# Editing an antibody against a DUF1249 protein

The target is a DUF1249 domain-containing protein from Guyparkeria, and the sequence used here may be just one domain of it. The site is an arginine-rich surface where helices, loops and strands meet.

Target sequence: MNVNTGIPHYTEHDPFDQLMDLYEQNYILIRRLLGDLRRLTPGDEFTLGFQVIARVTERGRFTLELAFTDHAALDSQQQPVTLRVRIYLDARSAELHDPRHPAACLKADRTECNRARQSRNRLLQRWLLARLRRH

Starting antibody Fv: VH: QVQLVQSGAEVKKPGASVKVSCKGSGYTFTDSPMHWVRQAPGQRLEWIGEIYPDDSEAKYNQKFKGRVTLTVDISASTAYMELSSLRSEDTAVYYCARSGGGPPLDIWGQGTLVTVSS VL: DVVMTQSPLSLPVTPGEPASISCRSSQSLLRSNGKNYLNWYLQKPGQSPQLLIYGASNRASGVPDRFSGSGSGTDFTLKISRVEAEDVGVYYCMQDLVLPITFGQGTKVEIK

Co-folded model of the target and the binder:
């Protein structure tokens, strides 16, 4: 029997189900930060903390793209750290999108791709939780 | 097609609690926040709060915080509003309303009259 | 809280004539995306409110085109080009930019 300490269950042994649960959890966390995501359009901006901004960058019929930028944190190219997230409104899921590595996974490496996606999206989850705790 | 059906009228004494239900049909219940709004006789509409059914996150008008609790039962596609420590000025028609993706509060329940009298 | 102020509060009309209702907010309802978070509702006698206009100027589904909304920022207008008997009731403006959601006092439209 699994002990639910905020970690999804079960069939927790199925890496794909774990990844989909994580995407749904991140969608909910973003909704808690930004409100009803279905009403958002490009140009919408939200202040999430000191020098931390969320901006809607693109909108499709069933998709959103967001940029979360921490202007106090710089990457190796002296640009503010930005987390780009694609939201699938019809699936109620959100994934961290890395434009530097948009489709880095090969077909033969699908299991490693899913583990890398899980790792990135757990970082996103921790980042989002930190923003919600500062609310 | 999309429909919100509320529980029937209630008569309560001061100090009691009331719990009003709102059953949604014709749409995916977890896709839309549910709002609660009241209207005392001859008065303007007053927003009470909202709840997101998927995780039960609720936000309240500060005027009612501490006396109002919003809950949901996803399996029954039903939202609930409980108001405690009732006073005579709580006499009103209580509405549930959902928001569409663009148009806010686009579907309303039929209203539930709550009468508080001694 | 954002205060919503309507005028007039009572509006007797003759069928076939135009009607105009003003709504002012205590702060701008215009967000950086260019949208105004101002909506209009009609509550006919004995009924629940129904949405007429959202986003200041968009008619809700099924609303006749004799209803139009205009304005931006803090000053908004609902117009009925030719009032019909079925248009009687109380009209409310509402803002949904900032919680709590707030409504105007209402404008009672009735036939003379």
């Amino acid at each position: 029997m699994n002990v639910n300490t905020g970690i999804p269950h079960y069939t927790e042994h199925d890496p794909f189900d774990q990844l989909m649960d994580l995407y749904e959890q991140n969608y909910i966390l973003i909704r808690r930060l930004l409100g009803d995501l279905r009403r958002l359009t490009p140009g919408d901006e939200f202040t999430l903390g000191f020098q931390v901004i969320a901006r809607v960058t693109e909108r499709g019929r069933f998709t959103l793209e967001l940029a979360f930028t921490d202007h106090a944190a710089l990457d190796s190219q002296q640009q503010p750290v930005t987390l780009r997230v694609r939201i699938y409104l019809d699936a109620r899921s959100a994934e961290l999108h890395d434009p530097r590595h948009p489709a880095a996974c090969l077909k033969a490496d699908r299991t490693e791709c899913n583990r890398a996606r899980q790792s990135r999206n757990r970082l996103l989850q921790r980042w989002l939780l930190a923003r919600l705790r500062r609310h | 097609q999309v429909q919100l059906v509320q529980s029937g009228a209630e008569v309560k004494k001061p100090g009691a609690s009331v719990k009003v239900s709102c059953k949604g049909s014709g749409y995916t219940f977890t896709d839309s926040p549910m709002h609660w709004v009241r209207q005392a006789p001859g008065q303007r509409l007053e927003w009470i709060g909202e709840i997101y059914p998927d995780d039960s996150e609720a936000k309240y008008n500060q005027k009612f915080k501490g006396r109002v609790t919003l809950t949901v039962d996803i399996s029954a596609s039903t939202a609930y509003m409980e108001l405690s420590s009732l006073r005579s000025e709580d006499t009103a028609v209580y509405y549930c309303a959902r928001s569409g993706g663009g148009p806010p509060l686009d579907i309303w329940g039929q209203g539930t009259l709550v009468t508080v009298s001694s | 809280d954002v205060v919503m102020t309507q005028s007039p509060l009572s509006l007797p009309v003759t069928p076939g004539e135009p009607a105009s209702i003003s709504c002012r907010s205590s702060q701008s309802l215009l967000r950086s995306n260019g949208k105004n978070y101002l909506n209009w509702y009609l509550q006919k006698p004995g009924q629940s409110p129904q949405l007429l206009i959202y986003g200041a100027s968009n008619r809700a589904s099924g609303v006749p085109d004799r209803f139009s909304g205009s304005g931006s920022g803090t000053d908004f207008t609902l117009k009925i080009s030719r009032v019909e008997a079925e248009d009687v009731g109380v009209y409310y403006c509402m803002q949904d930019l900032v919680l709590p959601i707030t409504f105007g006092q209402g404008t009672k439209v009735e036939i003379k």

Numbering is sequential along each chain. Antibody residues carry VH or VL, and all others belong to the target. At the start, VH faces the target's helical R31, R32 and R38, loop residue D36 and strand residue R92, while VL meets R39 and the stretch from T41 to D44.

All structures and binding outcomes here come from computation, with nothing measured. Each step edits the incumbent, the best design so far, and is compared with it.

## VH P33->N + VH Y52->Q

Can amides replace two rings? VH P33 in CDR-H1 grazes target D36 and R38, while VH Y52 in CDR-H2 lies against R31 and hydrogen-bonds to the D36 backbone.

The variant ranks far worse, with no reliable pose. Lost aromatic packing or lost proline rigidity could be responsible.

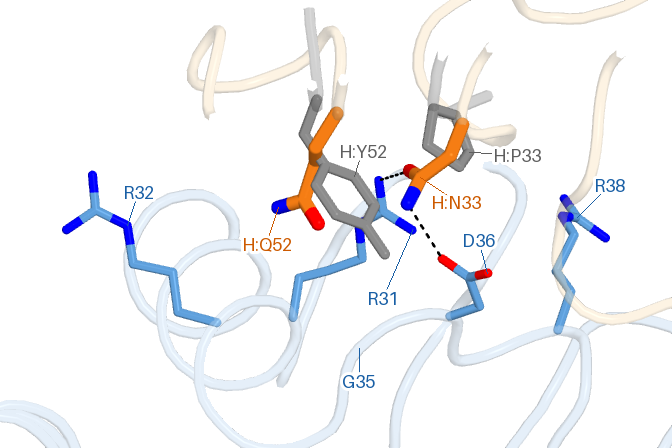
VH P33->N + VH Y52->Q, with old side chains gray, new ones orange and target residues, including R31, D36 and R38, blue. The close-ups each come from a single predicted structure, whose polar contacts are dashed; a bond that most other predictions lack is treated as absent in the text.

## VH G100->Y + VH G101->Y

What if tyrosines replace these CDR-H3 glycines, which both brush target R38 and R39?

The predicted loss is large, and the complex cannot be modelled with confidence. The rings may crowd the arginines or distort the loop.

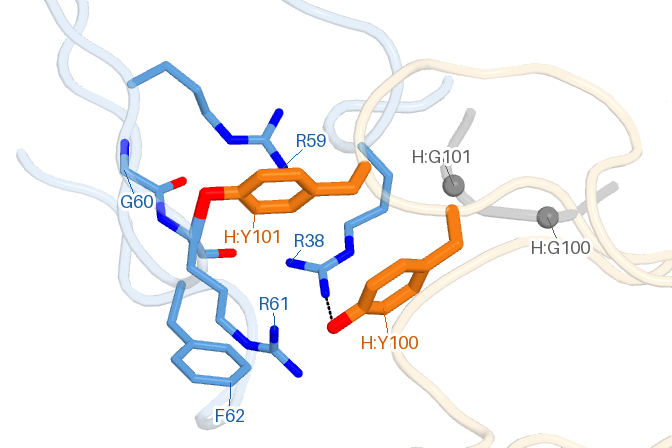
VH G100->Y + VH G101->Y near target R38, R59, R61 and F62.

## VH D55->Q + VH E57->D

Both CDR-H2 acids form salt bridges with target R31, while VH D55 also touches I28 and VH E57 touches R32. Can one turn neutral and the other shorter?

Together the edits are predicted to be very damaging. No dependable pose emerges, though weaker charge pairing with R31 is a plausible cause.

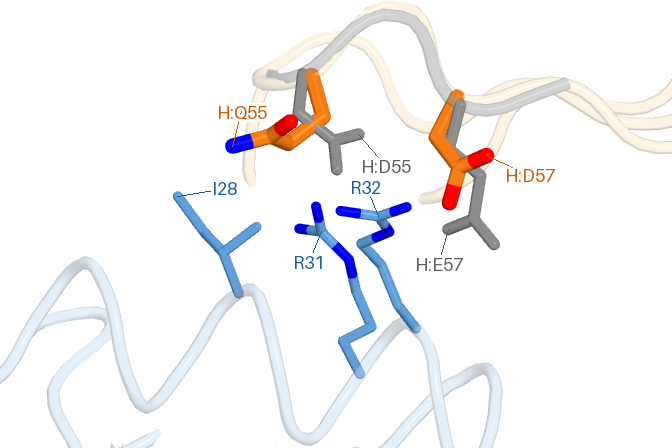
VH D55->Q + VH E57->D beside target I28, R31 and R32.

## VH D31->Y

VH D31 makes a backbone hydrogen bond with target R38. Does an aromatic side chain suit this position?

This edit ranks far worse and leaves the pose uncertain. Tyrosine has the same backbone atoms, so its bulk, perhaps with the lost charge, is the likelier problem.

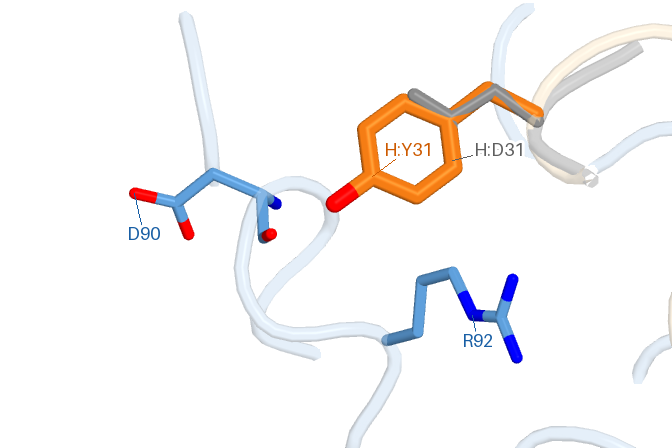
VH D31->Y, laid onto the incumbent's pose, near target D90 and R92.

## VH S99->D

VH S99 in CDR-H3 also has a backbone hydrogen bond with target R38. What does an acid do here?

It brings a large predicted loss and no trustworthy pose. Aspartate can pair with arginine, but it may fit poorly here or be repelled by nearby target D36.

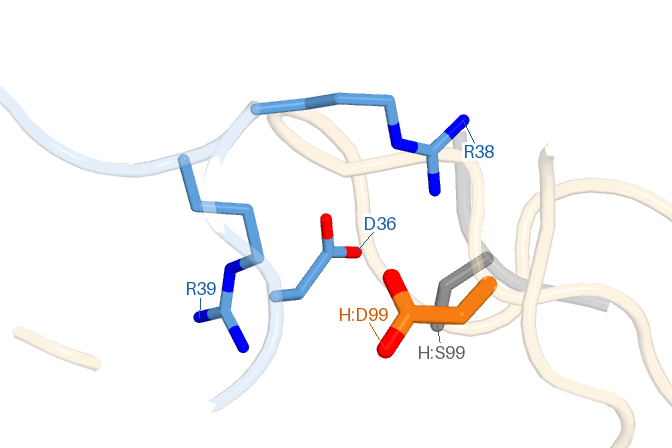
VH S99->D, laid onto the incumbent's pose, with target D36, R38 and R39.

## VH D31->N + VH E57->Y

What happens when two acids go? VH D31 has its backbone bond with target R38, and VH E57 pairs with R31 while leaning on R32.

The variant ranks better and replaces the start as the incumbent. VH N31 keeps the backbone bond, and VH Y57 rests against R32 with no salt bridge to R31. A flat ring may suit that arginine, but neither edit is tested alone.

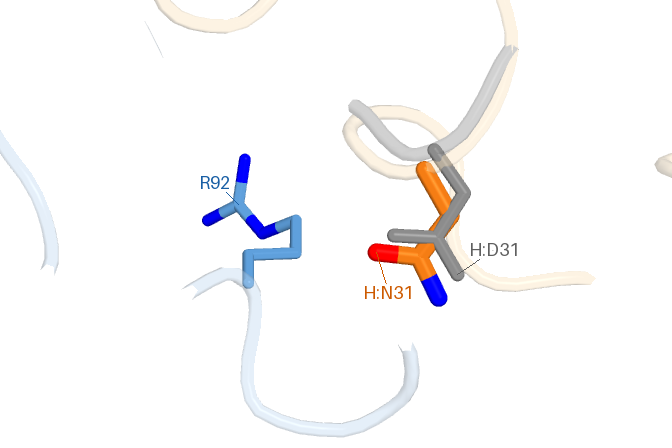
VH D31->N beside target R92.

## VH Y57->D + VH G101->D

VH Y57 rests on target R32, and VH G101 now shares a backbone-to-backbone hydrogen bond with R39. How do aspartates compare?

The pair is predicted to be tolerated, ranking about level, so the incumbent stays. VH D57 only skims R31 and R32, while VH D101 forms a salt bridge with R38. VH T30 gains a hydrogen bond to R92, but VH S32 and VH S99 lose theirs to R38. These changes may cancel out.

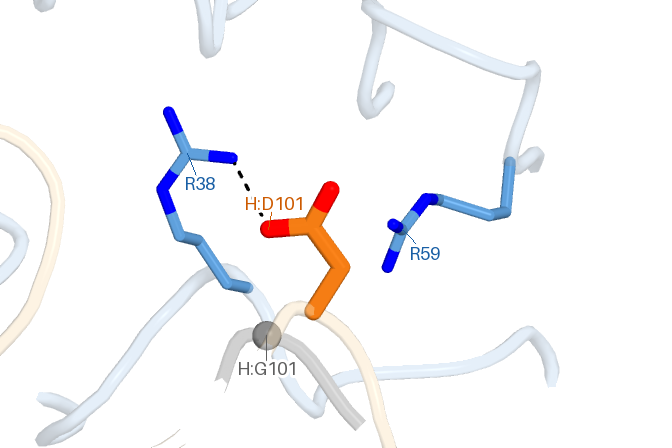
VH G101->D with target R38 and R59.

## VH G102->R + VL D96->F

VH G102 lightly touches target R39, which forms a salt bridge with VL D96 in CDR-L3. Can arginine and phenylalanine take their places?

The result ranks far worse, without a credible pose. Removing an acid while adding positive charge probably makes the surroundings less hospitable to R39.

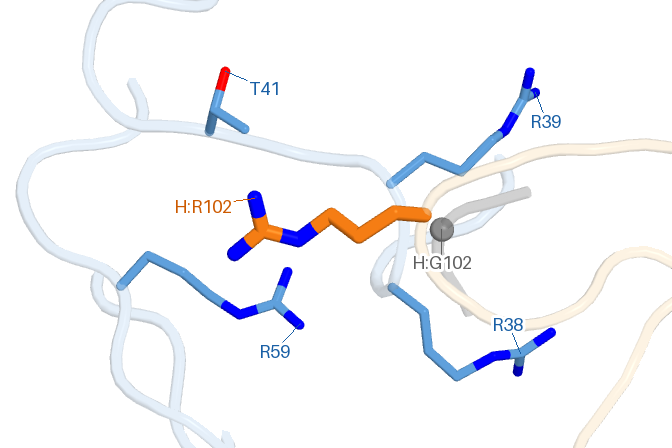
VH G102->R among target R38, R39, T41 and R59.

## VH Y52->E + VH G101->Q

VH Y52 contacts target R31 and the D36 backbone, and VH G101 bonds to the R39 backbone. Would flexible polar side chains serve?

A large predicted loss follows, and the pose is unresolved. Both variants lacking VH Y52 fare badly, suggesting that its ring matters, although each carries a second edit.

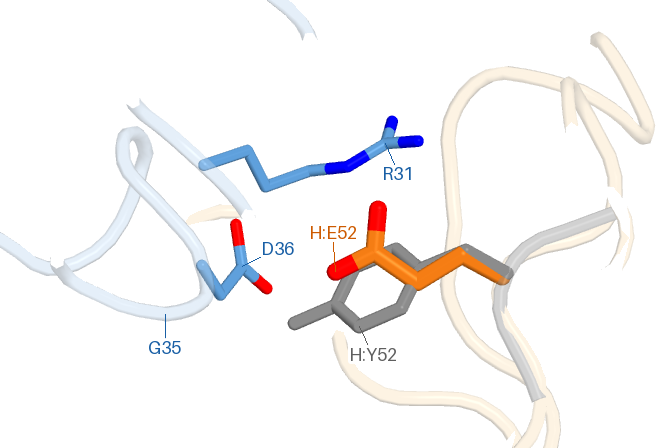
VH Y52->E, laid onto the incumbent's pose, near target R31, G35 and D36.

## VH N31->D + VH G102->S

VH N31 holds a backbone bond with target R38, and VH G102 just reaches R39. What comes of restoring the acid and adding a small hydroxyl group?

The combination is predicted to be advantageous and becomes the incumbent. VH D31 now forms a salt bridge with R92, while VH S102 still only grazes R39. VL D96 gains a backbone hydrogen bond to R39, although the like-charged VL R31 also comes close to that arginine. The benefit could reflect the new charge pair, a subtle loop shift or both.

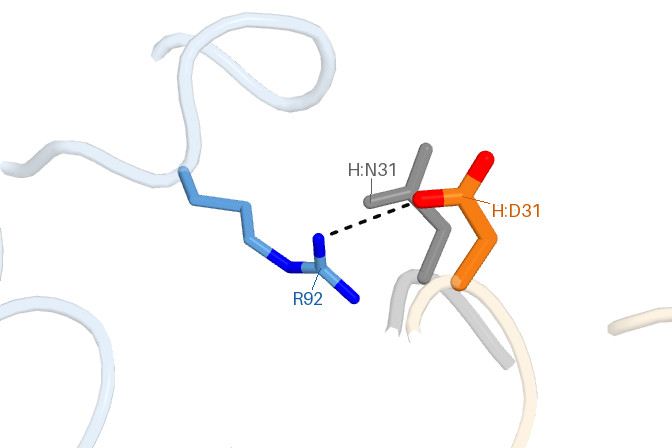
VH N31->D beside target R92.

## VH P104->L

VH P104 in CDR-H3 has no consistent contact with the target. Does leucine make a difference?

The ranking is essentially unchanged, and the edit is not kept. VH L104 settles against target R39, while VH S99 gains a hydrogen bond to D36 and VH G101 a backbone one to R39. The contacts do not explain why no gain follows.

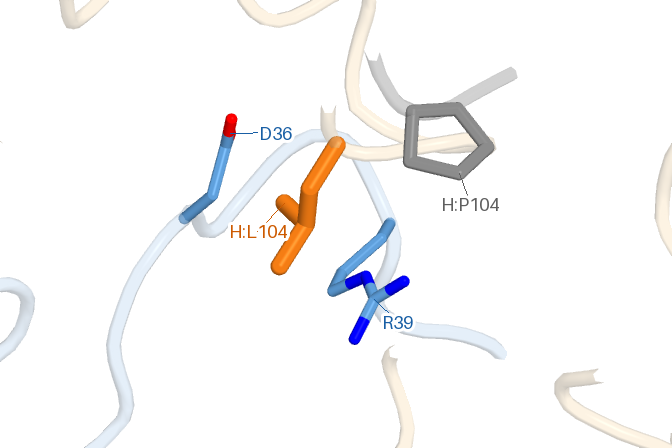
VH P104->L with target D36 and R39.

## VH S99->T + VL D96->F

VH S99 has its backbone bond with target R38, and VL D96 holds R39 by salt bridge and backbone hydrogen bond. Is there room for larger, less polar residues?

These edits are predicted to be severely damaging, and no reliable pose results. Losing the acid beside R39 is a likely cause, though threonine's branch may also fit poorly.

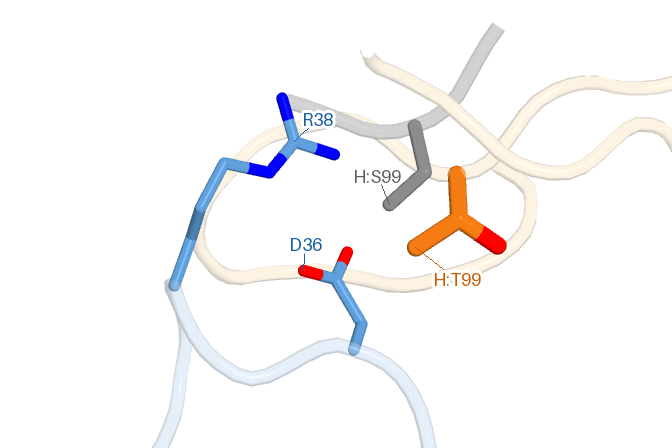
VH S99->T near target D36 and R38.

## VH S32->Y + VL D96->K

What if VH S32, which hydrogen-bonds to target R38, grows a ring while VL D96, the partner of R39, reverses its charge?

The design ranks far worse and cannot be placed confidently. Lysine may repel R39, and tyrosine may crowd R38.

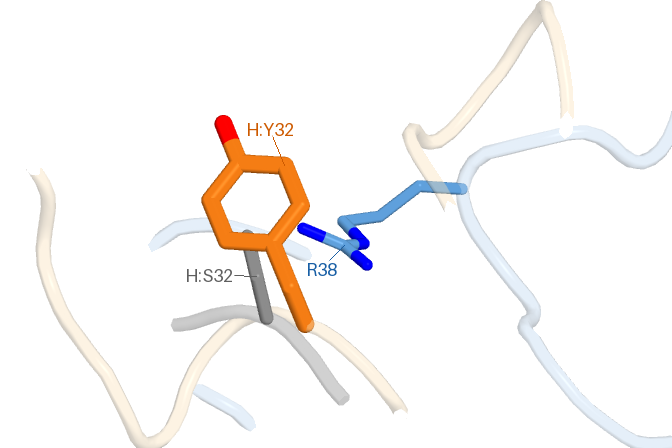
VH S32->Y beside target R38.

## VH D54->E

VH D54 in CDR-H2 forms salt bridges with target R31 and R92. What does the same charge do on a longer side chain?

It yields a predicted gain and a new incumbent. VH E54 keeps those bridges and also rests against I28, while VL R31 loses its packing against F46. The extra methylene plausibly adds nonpolar contact without sacrificing charge pairing.

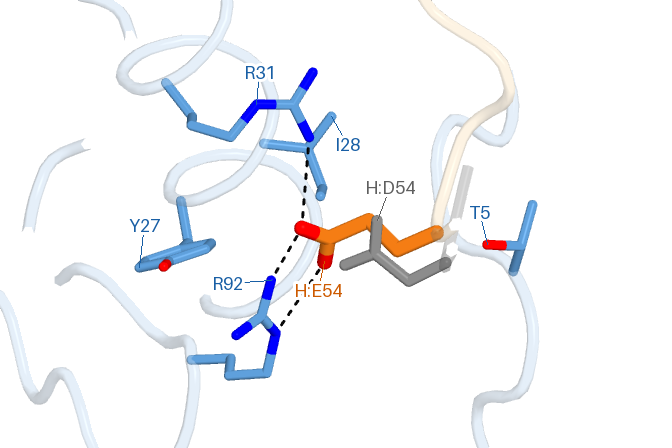
VH D54->E among target Y27, I28, R31 and R92.

## VL Y37->R + VL D96->G

VL Y37 in CDR-L1 lies against target R39, which VL D96 holds by charge and a backbone bond. How do arginine and glycine fare there?

The predicted loss is large. VL R37 pairs with D44 but puts positive charge near R39, which VL G96 hardly reaches. VH P104 now touches R39, and VL R31 replaces VL N33 in packing against D44. The new contacts apparently cannot make up for taking away R39's acidic and aromatic partners.

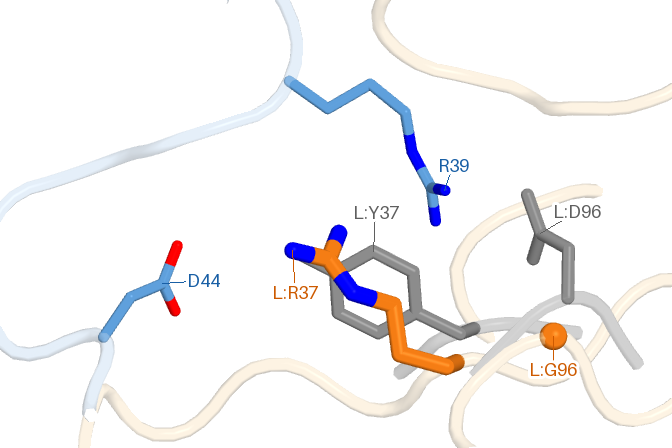
VL Y37->R + VL D96->G with target R39 and D44.

## VH S99->G

The link from VH S99 to target R38 is a backbone hydrogen bond. Does the side chain matter?

Without it, the design ranks far worse. VH G99 makes no lasting target contact, and VH S32 loses its bond to R38. VH D31 gains a salt bridge and backbone bond with R38, and VH T30 bonds to R92. Serine may maintain a local shape around R38 that glycine leaves too loose.

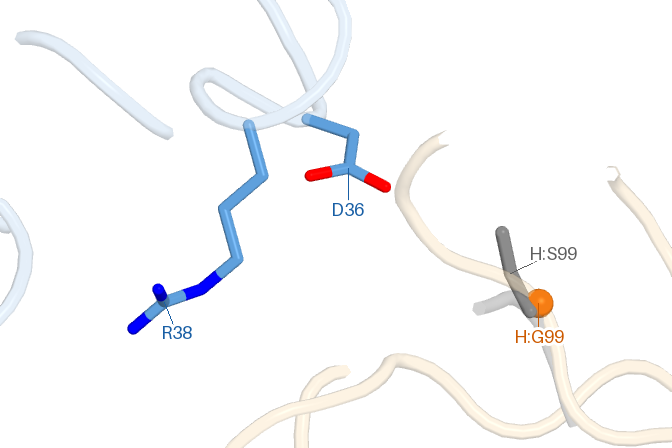
VH S99->G near target D36 and R38.

## The final design and what the predictions favor

The best design is the incumbent established by VH D54->E. It carries VH D54->E + VH E57->Y + VH G102->S relative to the start, ranks far better than it and has a confidently predicted interface.

Final sequence: VH: QVQLVQSGAEVKKPGASVKVSCKGSGYTFTDSPMHWVRQAPGQRLEWIGEIYPEDSYAKYNQKFKGRVTLTVDISASTAYMELSSLRSEDTAVYYCARSGGSPPLDIWGQGTLVTVSS VL: DVVMTQSPLSLPVTPGEPASISCRSSQSLLRSNGKNYLNWYLQKPGQSPQLLIYGASNRASGVPDRFSGSGSGTDFTLKISRVEAEDVGVYYCMQDLVLPITFGQGTKVEIK

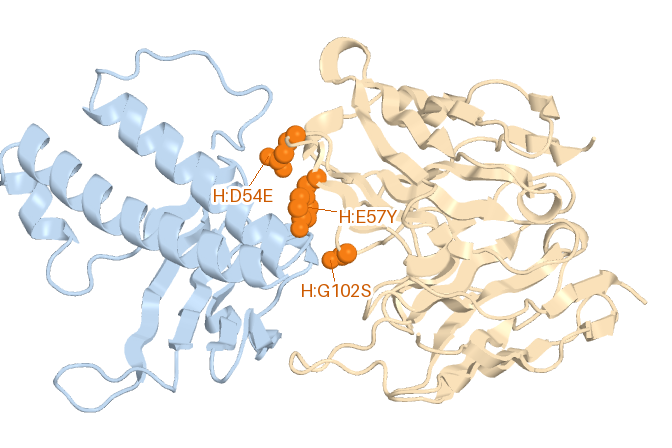
The whole final complex, with the target pale blue, the binder pale orange and side chains that differ from the start as orange spheres.

The predictions favor well-placed acids and aromatic rings around the target's arginines. VH E54 and VH D55 pair with R31 and touch I28, with glutamate preferred over aspartate at VH 54. VH D31 and VH E54 engage R92, while VH Y52 and VH Y57 lie against R31 and R32, respectively.

Around target R38, they favor small polar residues at VH S32 and especially VH S99, where aspartate and glycine each bring a large predicted loss. R39 appears best served by acidic VL D96 and aromatic VL Y37, though neither is edited alone. VL R31, VL S32 and VL N33 add polar contacts along target T41 to E45.

The models disfavor tyrosine at VH 31, paired bulky rings at VH 100 and VH 101, and combinations that remove VH Y52, VH D55 or VL D96. Extra acids or extra contacts do not by themselves raise the ranking, so the predictions favor adding them only where the existing hold on the arginines survives.